The starting design was an antibody Fv set against a largely helical face of the bacterial HopJ type III effector protein, which it met with CDR-H2, H3, L1 and L3. The structures and binding effects described here are plausible, but all were computed and none measured.

Target: MTQELLKQLQSGTAKFADVIAFIDARYHHTPTAFSNGQQHNAATENQGSAKVFSFAQLNNLDRSQTLSLFAEHYAAVLATPEATDHQNIRQFMQHGWDGIRIKFEGSALTAK

Starting design: VH: QITLKESGPTLVKPTQTLTLTCTFSGFSLSTGSLGVSWIRQPPGKALEWLASISLNTPNDNNPSLKSRLTVTKDTSKNQVVLTMTNMDPVDTATYYCARQHFPTLFIRIFDIWGQGTLVTVSS VL: DIQMTQSPSSLSTSVGDRVTITCRASQDILNNLAWYQQKPGKAPKLLIYAADKLQSGVASRFSGSGSGTDFTFTISSLQPEDVATYFCQQRWSDSMTFGQGTKLEIK

A model of the two together, with the target as the first chain:
């Protein structure tokens, strides 16, 4: 379940694709616009991040736990502190949940 | 070869601001997998995490104290500074700095500790 | 905050005995638990991390087990130098917390 996914991430055996597959197996995704610090995402953009943030919110994960769901992409951000790629990760590192605003009332994820 | 040392005043009056410096050697905060944390221990009581700082994350502060705590770093000097405002006798404790190490993305440990410095808050 | 409750609060036993200390978390922390040893007047020393992984340079008589909410720290055969206070610490949340400690003494 969710604990198994997090355990696999802790051991280094899960990748970002595995996180997305885990979410997609359990939830219907509705493309959703959202703001994350200074990063503004249309419903056609960065929907892997929308899935991660929505899943993490449903499971009450804190900033560090949520960042871990980005797996190798989070590791890449940590290795490149001066870069400007992966803005959803970098903005969430900086602002945490206080910087997240989902534009849409429903949920980006609804349980199957 | 990896060391941390706390320095600053050992006696502070109530309402004053405490400033402690952690000077470390044998590692650098320019590596994203390392950080420095401040932890305190009141006499005879449990350890209490205060704050952490690293290259890649903002200042993480214990929520119960966050309005009173500021942590800053000087990577070129291998120093981390804790500032804690409005000190009270209940803040009397031994203050430690410790290296925060992430052996993996998820494992966070305090693997090397300073010797600690006792700070007494009294009139 | 995640509360960490240790049992017992103090313990007196004999050299050579098996020592068991428990730690309970107020919520599921997976395996995100560390055990520290603190001798009087000294800084804590990390013994066990990730619930069951022995830190480098730590004697093999120390071990840890558990996951979820219930964790156990064991000294297989108590030695005189093991007199100390032992703490668990969770790091599942960003607001890291410690147990209140178990003071270990020799009879």
């Amino acid at each position: 379940m969710t604990q198994e996914l997090l355990k696999q991430l802790q051991s280094g055996t899960a990748k970002f694709a595995d996180v997305i597959a885990f979410i997609d197996a359990r939830y219907h995704h509705t493309p959703t616009a959202f703001s994350n610090g200074q990063q503004h995402n249309a419903a056609t953009e960065n929907q892997g991040s929308a899935k991660v943030f929505s899943f993490a919110q449903l499971n009450n994960l804190d900033r560090s736990q949520t960042l871990s769901l980005f797996a190798e992409h989070y590791a890449a951000v940590l290795a490149t502190p001066e870069a400007t790629d992966h803005q959803n990760i970098r903005q969430f590192m900086q602002h945490g949940w206080d910087g997240i605003r989902i534009k849409f009332e429903g949920s980006a994820l609804t349980a199957k | 070869q990896i060391t941390l040392k706390e320095s600053g005043p050992t006696l502070v009056k109530p309402t004053q601001t405490l400033t402690l410096t952690c000077t470390f050697s044998g590692f650098s905060l320019s590596t994203g997998s390392l950080g420095v944390s401040w932890i305190r221990q009141p006499p005879g009581k449990a350890l209490e995490w205060l704050a952490s700082i690293s290259l890649n994350t903002p200042n993480d502060n214990n929520p119960s104290l966050k309005s009173r705590l500021t942590v800053t770093k000087d990577t070129s000097k291998n120093q981390v500074v804790l500032t804690m405002t409005n000190m009270d006798p209940v803040d009397t404790a031994t203050y430690y700095c410790a290296r925060q190490h992430f052996p993996t993305l998820f494992i966070r440990i305090f693997d090397i500790w300073g010797q600690g410095t006792l700070v007494t808050v009294s009139s | 905050d995640i509360q960490m409750t240790q049992s017992p609060s103090s313990l007196s036993t004999s050299v050579g005995d098996r020592v068991t200390i428990t730690c309970r978390a107020s919520q599921d922390i997976l395996n995100n638990l560390a055990w520290y040893q603190q001798k009087p007047g000294k800084a804590p020393k990390l013994l066990i991390y990730a619930a069951d992984k022995l830190q480098s340079g730590v004697a093999s008589r120390f071990s840890g087990s558990g996951s979820g909410t219930d964790f156990t720290f064991t000294i297989s055969s108590l030695q005189p130098e093991d007199v100390a206070t032992y703490f668990c610490q969770q790091r599942w949340s960003d607001s890291m917390t410690f147990g209140q400690g178990t003071k270990l003494e020799i009879k």

Numbering is sequential along each chain, not by an antibody scheme. Heavy-chain L55 and N56 lay against the target patch of L78, P81 and M93, and heavy-chain D60 formed a salt bridge with target R63. Heavy-chain F106 rested on target L9, Q10 and S68. Light-chain L30, N32 and W92 lined the target's N-terminal helix, while light-chain D94 met target D62 and S64. This design was the first reference, and any mutant that outranked the reference replaced it.

Light-chain D94N, in CDR-L3, was predicted to be severely damaging. The aspartate had hydrogen-bonded to the side chain and backbone of target S64, and with asparagine the antibody could not be placed reliably. Removing a negative charge beside target D62 might seem helpful, but the carboxylate's value as a hydrogen-bond acceptor apparently outweighed that repulsion.

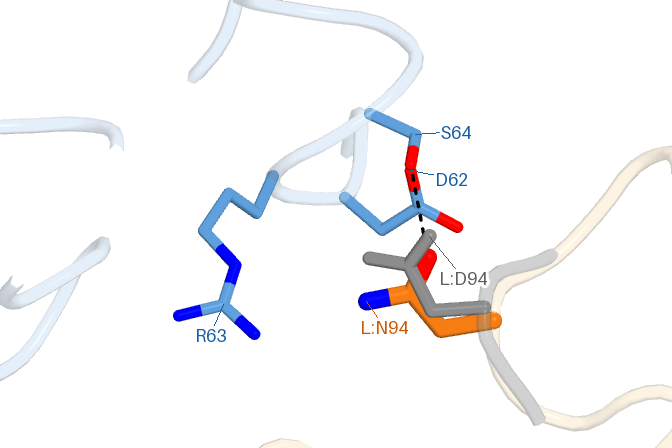
Light-chain D94N, with the old side chain in gray, the new one in orange, and target D62, R63 and S64 in blue. Throughout, dashed lines are the polar contacts of just the one model drawn; the description keeps to bonds found in a majority of the models.

Heavy-chain L105I with light-chain N32R and D94R ranked far lower. The original residues had touched target A75, hydrogen-bonded to target Q10 and held target S64, respectively. The mutant had no dependable binding mode. Losing the aspartate may have been enough, although the other mutations could have contributed.

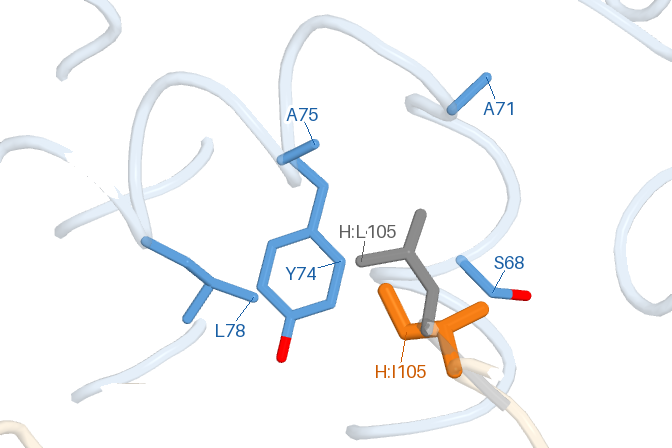
Heavy-chain L105I, overlaid on the reference pose, near target A71, Y74 and A75.

Heavy-chain N56F, in CDR-H2, was predicted to be advantageous and became the reference. The asparagine's hydrogen bond to the backbone of target L78 was lost, but the ring kept the packing against target L78 and M93 and added P81. This nonpolar patch probably gained more from being covered than from a polar partner. Elsewhere, heavy-chain R108 acquired a hydrogen bond to target S64, and light-chain L30 slipped off target L6.

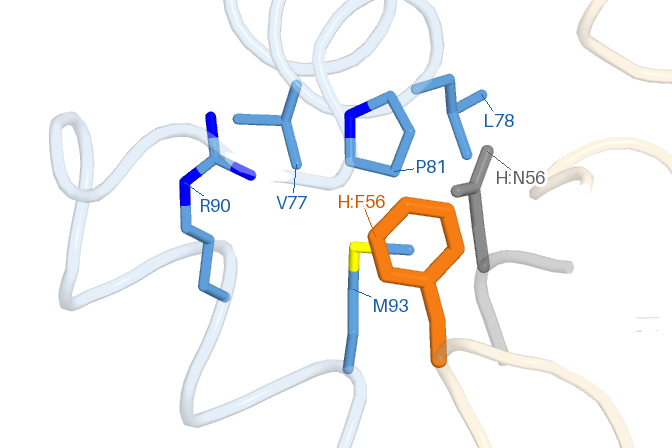
Heavy-chain N56F beside target L78, P81 and M93.

Heavy-chain R108L, in CDR-H3, left the ranking essentially unchanged and was not kept. Leucine gave up the bond to target S64 and found no lasting contact, while light-chain W92 lost its packing on target Q65. In possible compensation, light-chain R91 bonded to target S64 and light-chain L30 reached target Q10.

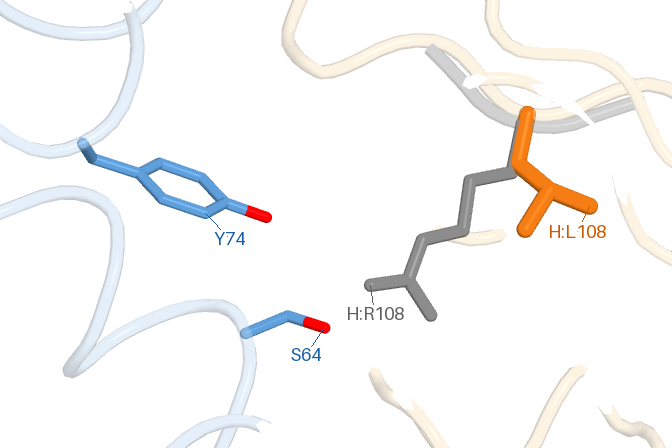
Heavy-chain R108L with target S64 and Y74.

Combining heavy-chain F106M with light-chain W92V and D94Y was predicted to be highly damaging. It removed two aromatic side chains from the target surface around L6, L9, Q65 and S68, along with the carboxylate at target S64. No credible pose emerged, and the blame could not be divided among the mutations.

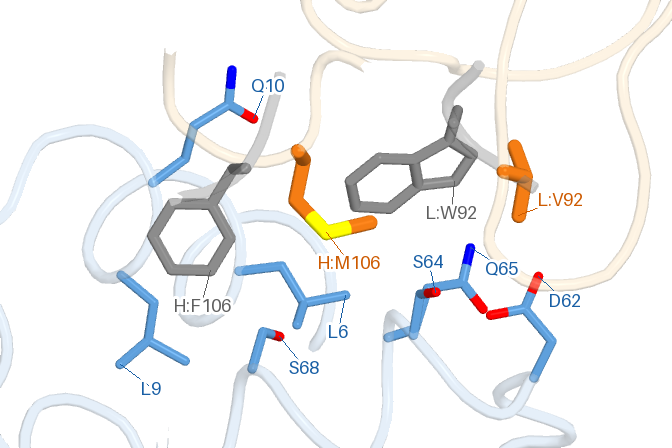
Heavy-chain F106M and light-chain W92V, overlaid on the reference pose, with target L6, L9, Q10, Q65 and S68.

Heavy-chain L55F ranked higher and was carried forward. Leucine had contacted only target P81, whereas phenylalanine spanned P81 and E82. Aromatic faces sit well against proline rings, which may explain the gain. Its neighbours also engaged further: heavy-chain F56 reached target V77, and heavy-chain T57 hydrogen-bonded to the backbone of target M93. Light-chain L30 returned to target L6.

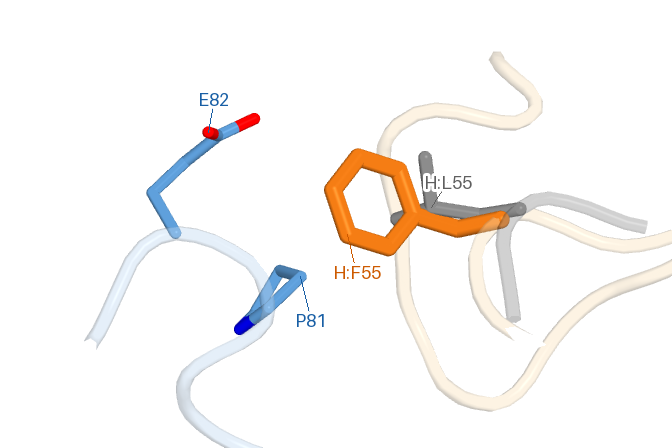
Heavy-chain L55F beside target P81 and E82.

Heavy-chain P58I and R108S with light-chain N32S were predicted to be tolerated, without displacing the reference. Isoleucine lay on target Q94 as proline had, and the light-chain serine preserved the hydrogen bond to target Q10. The arginine had by then only grazed target S64, so there was presumably little to lose. The bond from heavy-chain T57 to target M93 disappeared at no evident net cost.

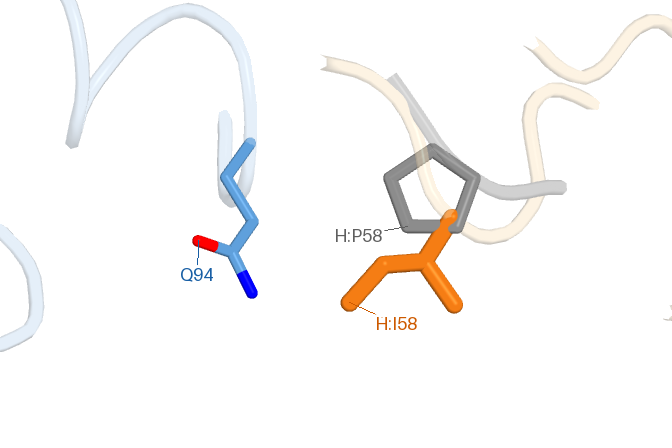
Heavy-chain P58I next to target Q94.

A mutant carrying heavy-chain F106L and I107L with light-chain S93I ranked much lower. At heavy-chain 106, leucine retained target Q10 and S68 and picked up Q65, but no longer reached L9. The other two positions were marginal to the interface before and after. Light-chain W92 also lost its backbone hydrogen bond to target Q65. Either the missing ring or a disturbed CDR-L3 could account for the drop.

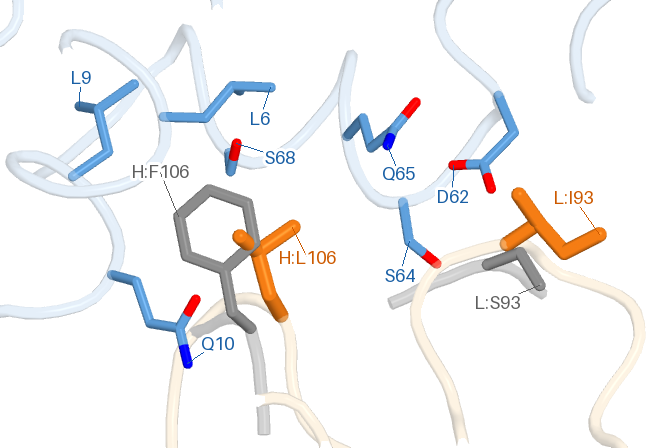
Heavy-chain F106L and light-chain S93I with target L9, Q10, D62, Q65 and S68.

Light-chain N31L, in CDR-L1, ranked level with the reference and was not retained. A hydrogen bond to target Q10 gave way to a glancing contact, and light-chain D94 lost its bond to the backbone of target S64. Light-chain N32 also bonded to target Q10, perhaps making its neighbour dispensable.

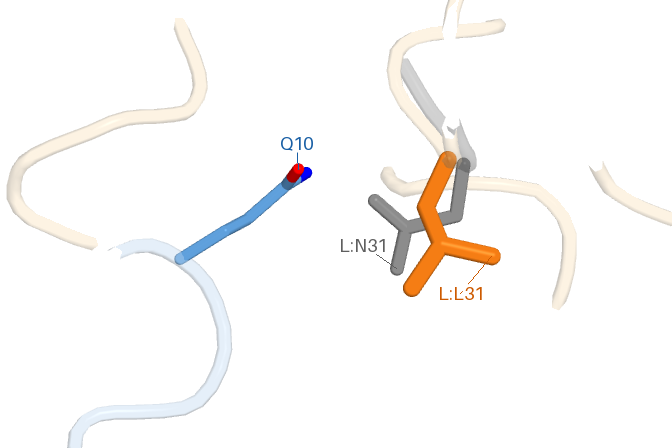
Light-chain N31L beside target Q10.

Heavy-chain F102L, in CDR-H3, was predicted to be neutral, so the reference stood. Phenylalanine had made no persistent contact and leucine merely brushed target Y74 and L78, consistent with a position on the rim of the interface.

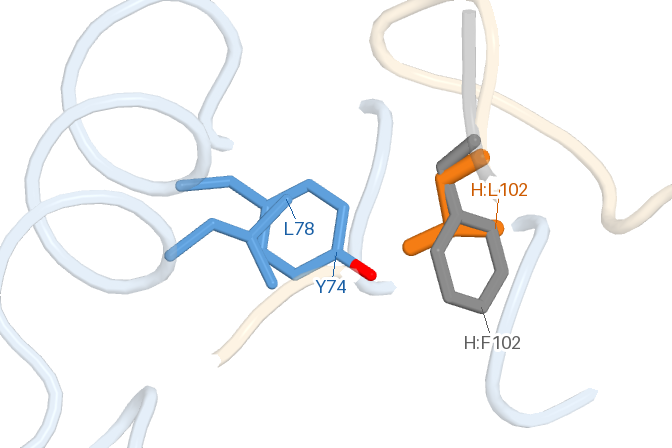
Heavy-chain F102L near target Y74 and L78.

With light-chain W92M, the design ranked lower. Tryptophan had packed against target L6 and Q65 and made a backbone hydrogen bond to the latter. Methionine only skimmed these residues and target Q3 and D62. Hydrophobicity alone seemed insufficient here, probably because a broad, rigid ring bridged the two helices better than a slender, flexible chain.

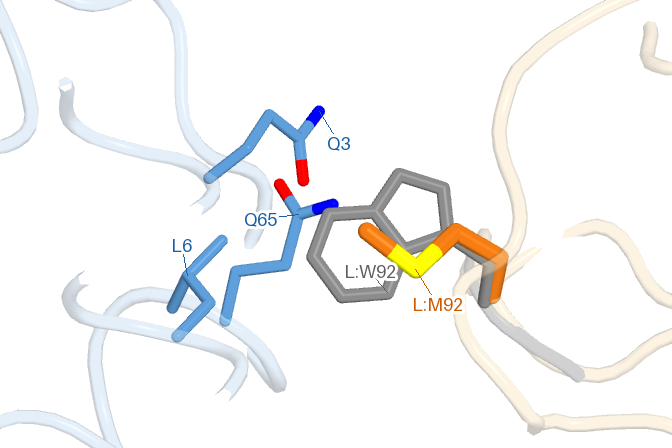
Light-chain W92M with target Q3, L6 and Q65.

Heavy-chain I107T was predicted to be tolerated but brought no gain, and was left behind. Isoleucine had been in faint contact with target Q10, and threonine made no stable contact. This CDR-H3 side chain apparently contributed too little for a smaller, more polar replacement to matter.

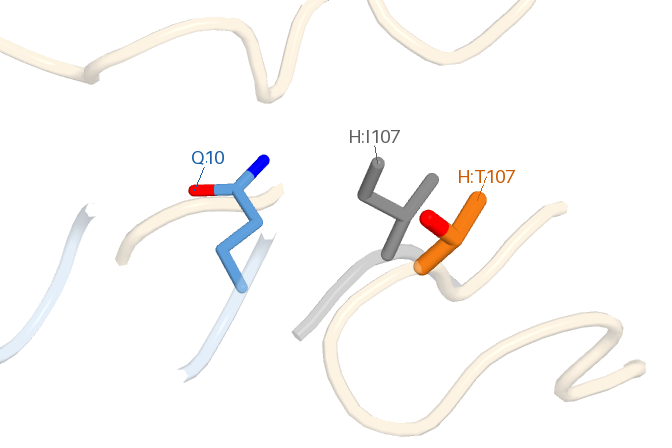
Heavy-chain I107T near target Q10.

Heavy-chain F102L and L105F together with light-chain R91S were predicted to be advantageous, and all three entered the reference. At heavy-chain 105, leucine had covered target A71, Y74 and A75, and the ring exchanged A75 for S68. Heavy-chain L102 again only brushed the target, and light-chain 91 had no steady contact in either form. Elsewhere, heavy-chain D60 regained its salt bridge with target R63, light-chain D94 packed against that arginine, and light-chain N31 added a backbone hydrogen bond to target Q10. Since F102L alone had been neutral, the new ring is a plausible contributor, but removing the bulky light-chain arginine may also have let the loops settle.

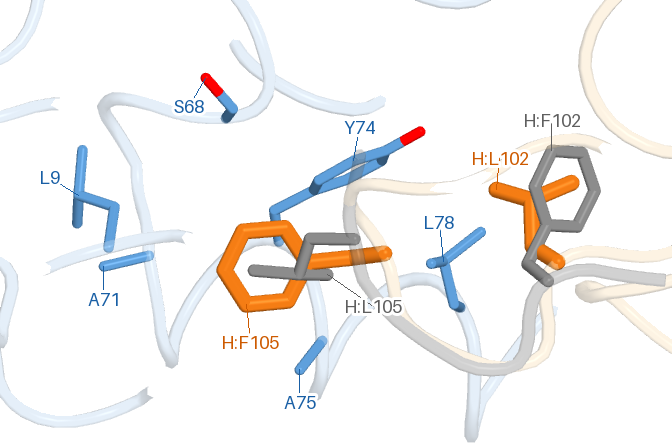
Heavy-chain L105F and F102L with target S68, A71, Y74, A75 and L78.

Heavy-chain G32M and F56Y with light-chain D94R ranked far below the reference. The CDR-H1 glycine had sat at the edge of target L78 and P81, the phenylalanine had covered that patch, and the aspartate had bonded across target residues 62 to 64. The mutant yielded no trustworthy pose. Added bulk or a hydroxyl may have disturbed the patch, but D94N had already suggested that losing the aspartate could suffice.

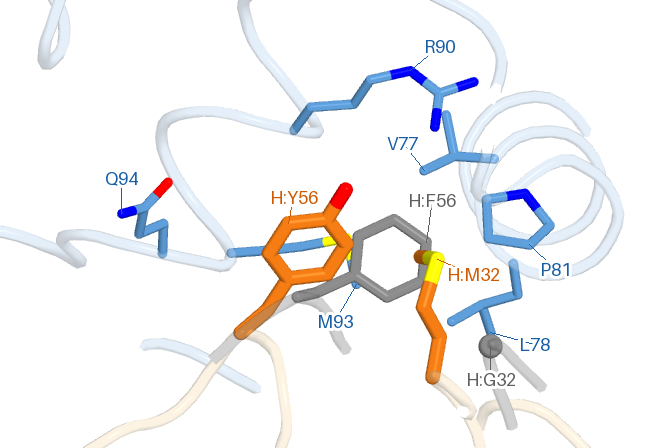
Heavy-chain F56Y and G32M near target V77, L78, P81 and M93.

Heavy-chain T31D, F55R and F105L were jointly predicted to be damaging. Heavy-chain 31 had no sustained contact before or after. The arginine formed a salt bridge with target E82 but gave up the packing on P81, and the restored leucine lay on target Y74 and A75, losing S68 and A71. The charge pair apparently did not repay the loss of two rings, though the individual effects were not separated.

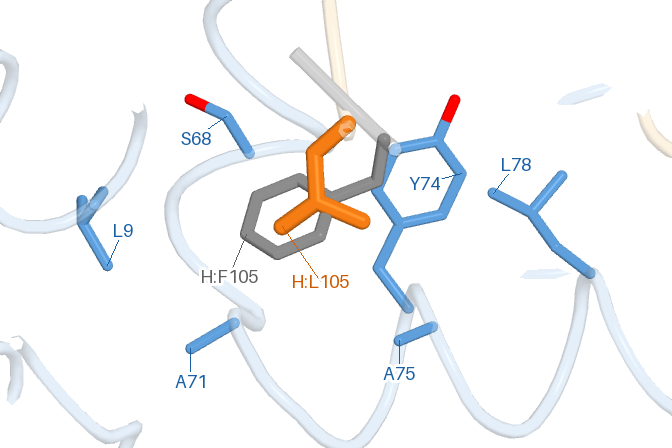
Heavy-chain F105L with target S68, A71, Y74 and A75.

The best design overall carried heavy-chain L55F, N56F, F102L and L105F with light-chain R91S. It ranked far higher than the start, and its interface was predicted with confidence.

Final design: VH: QITLKESGPTLVKPTQTLTLTCTFSGFSLSTGSLGVSWIRQPPGKALEWLASISFFTPNDNNPSLKSRLTVTKDTSKNQVVLTMTNMDPVDTATYYCARQHLPTFFIRIFDIWGQGTLVTVSS VL: DIQMTQSPSSLSTSVGDRVTITCRASQDILNNLAWYQQKPGKAPKLLIYAADKLQSGVASRFSGSGSGTDFTFTISSLQPEDVATYFCQQSWSDSMTFGQGTKLEIK

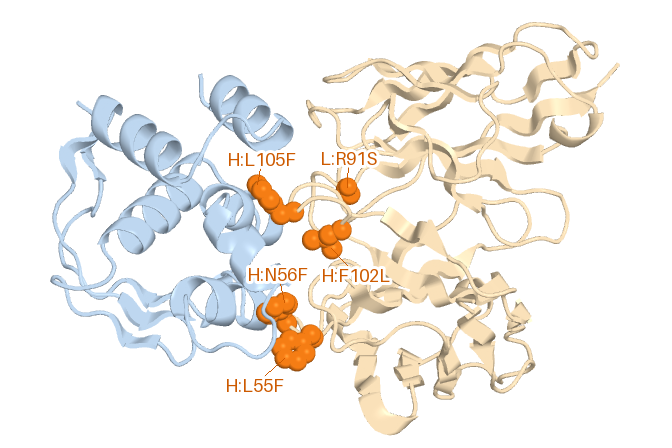
The final complex, with the target in pale blue, the antibody in pale orange and the side chains that differ from the start as orange spheres.

Against this target, the predictions favored broad aromatic packing combined with a specific polar anchor. Phenylalanines at heavy-chain 55 and 56 each helped, together covering target V77, L78, P81, E82 and M93. Tryptophan at light-chain 92 suited target L6 and Q65. Phenylalanine also appeared preferable at heavy-chain 105, over target S68, A71 and Y74, and at heavy-chain 106, over target L6, L9, Q10 and S68, although that evidence came only from combined mutations. The anchor was light-chain D94 at target residues 62 to 64, accompanied by heavy-chain D60 opposite target R63 and CDR-L1 hydrogen bonds to target Q10.

Heavy-chain 58, 102, 107 and 108 and light-chain 31 and 32 each accepted some substitution. The predictions argued against trading the contacting rings for aliphatic or charged side chains, and most strongly against replacing light-chain D94, however awkward its charge looked beside target D62.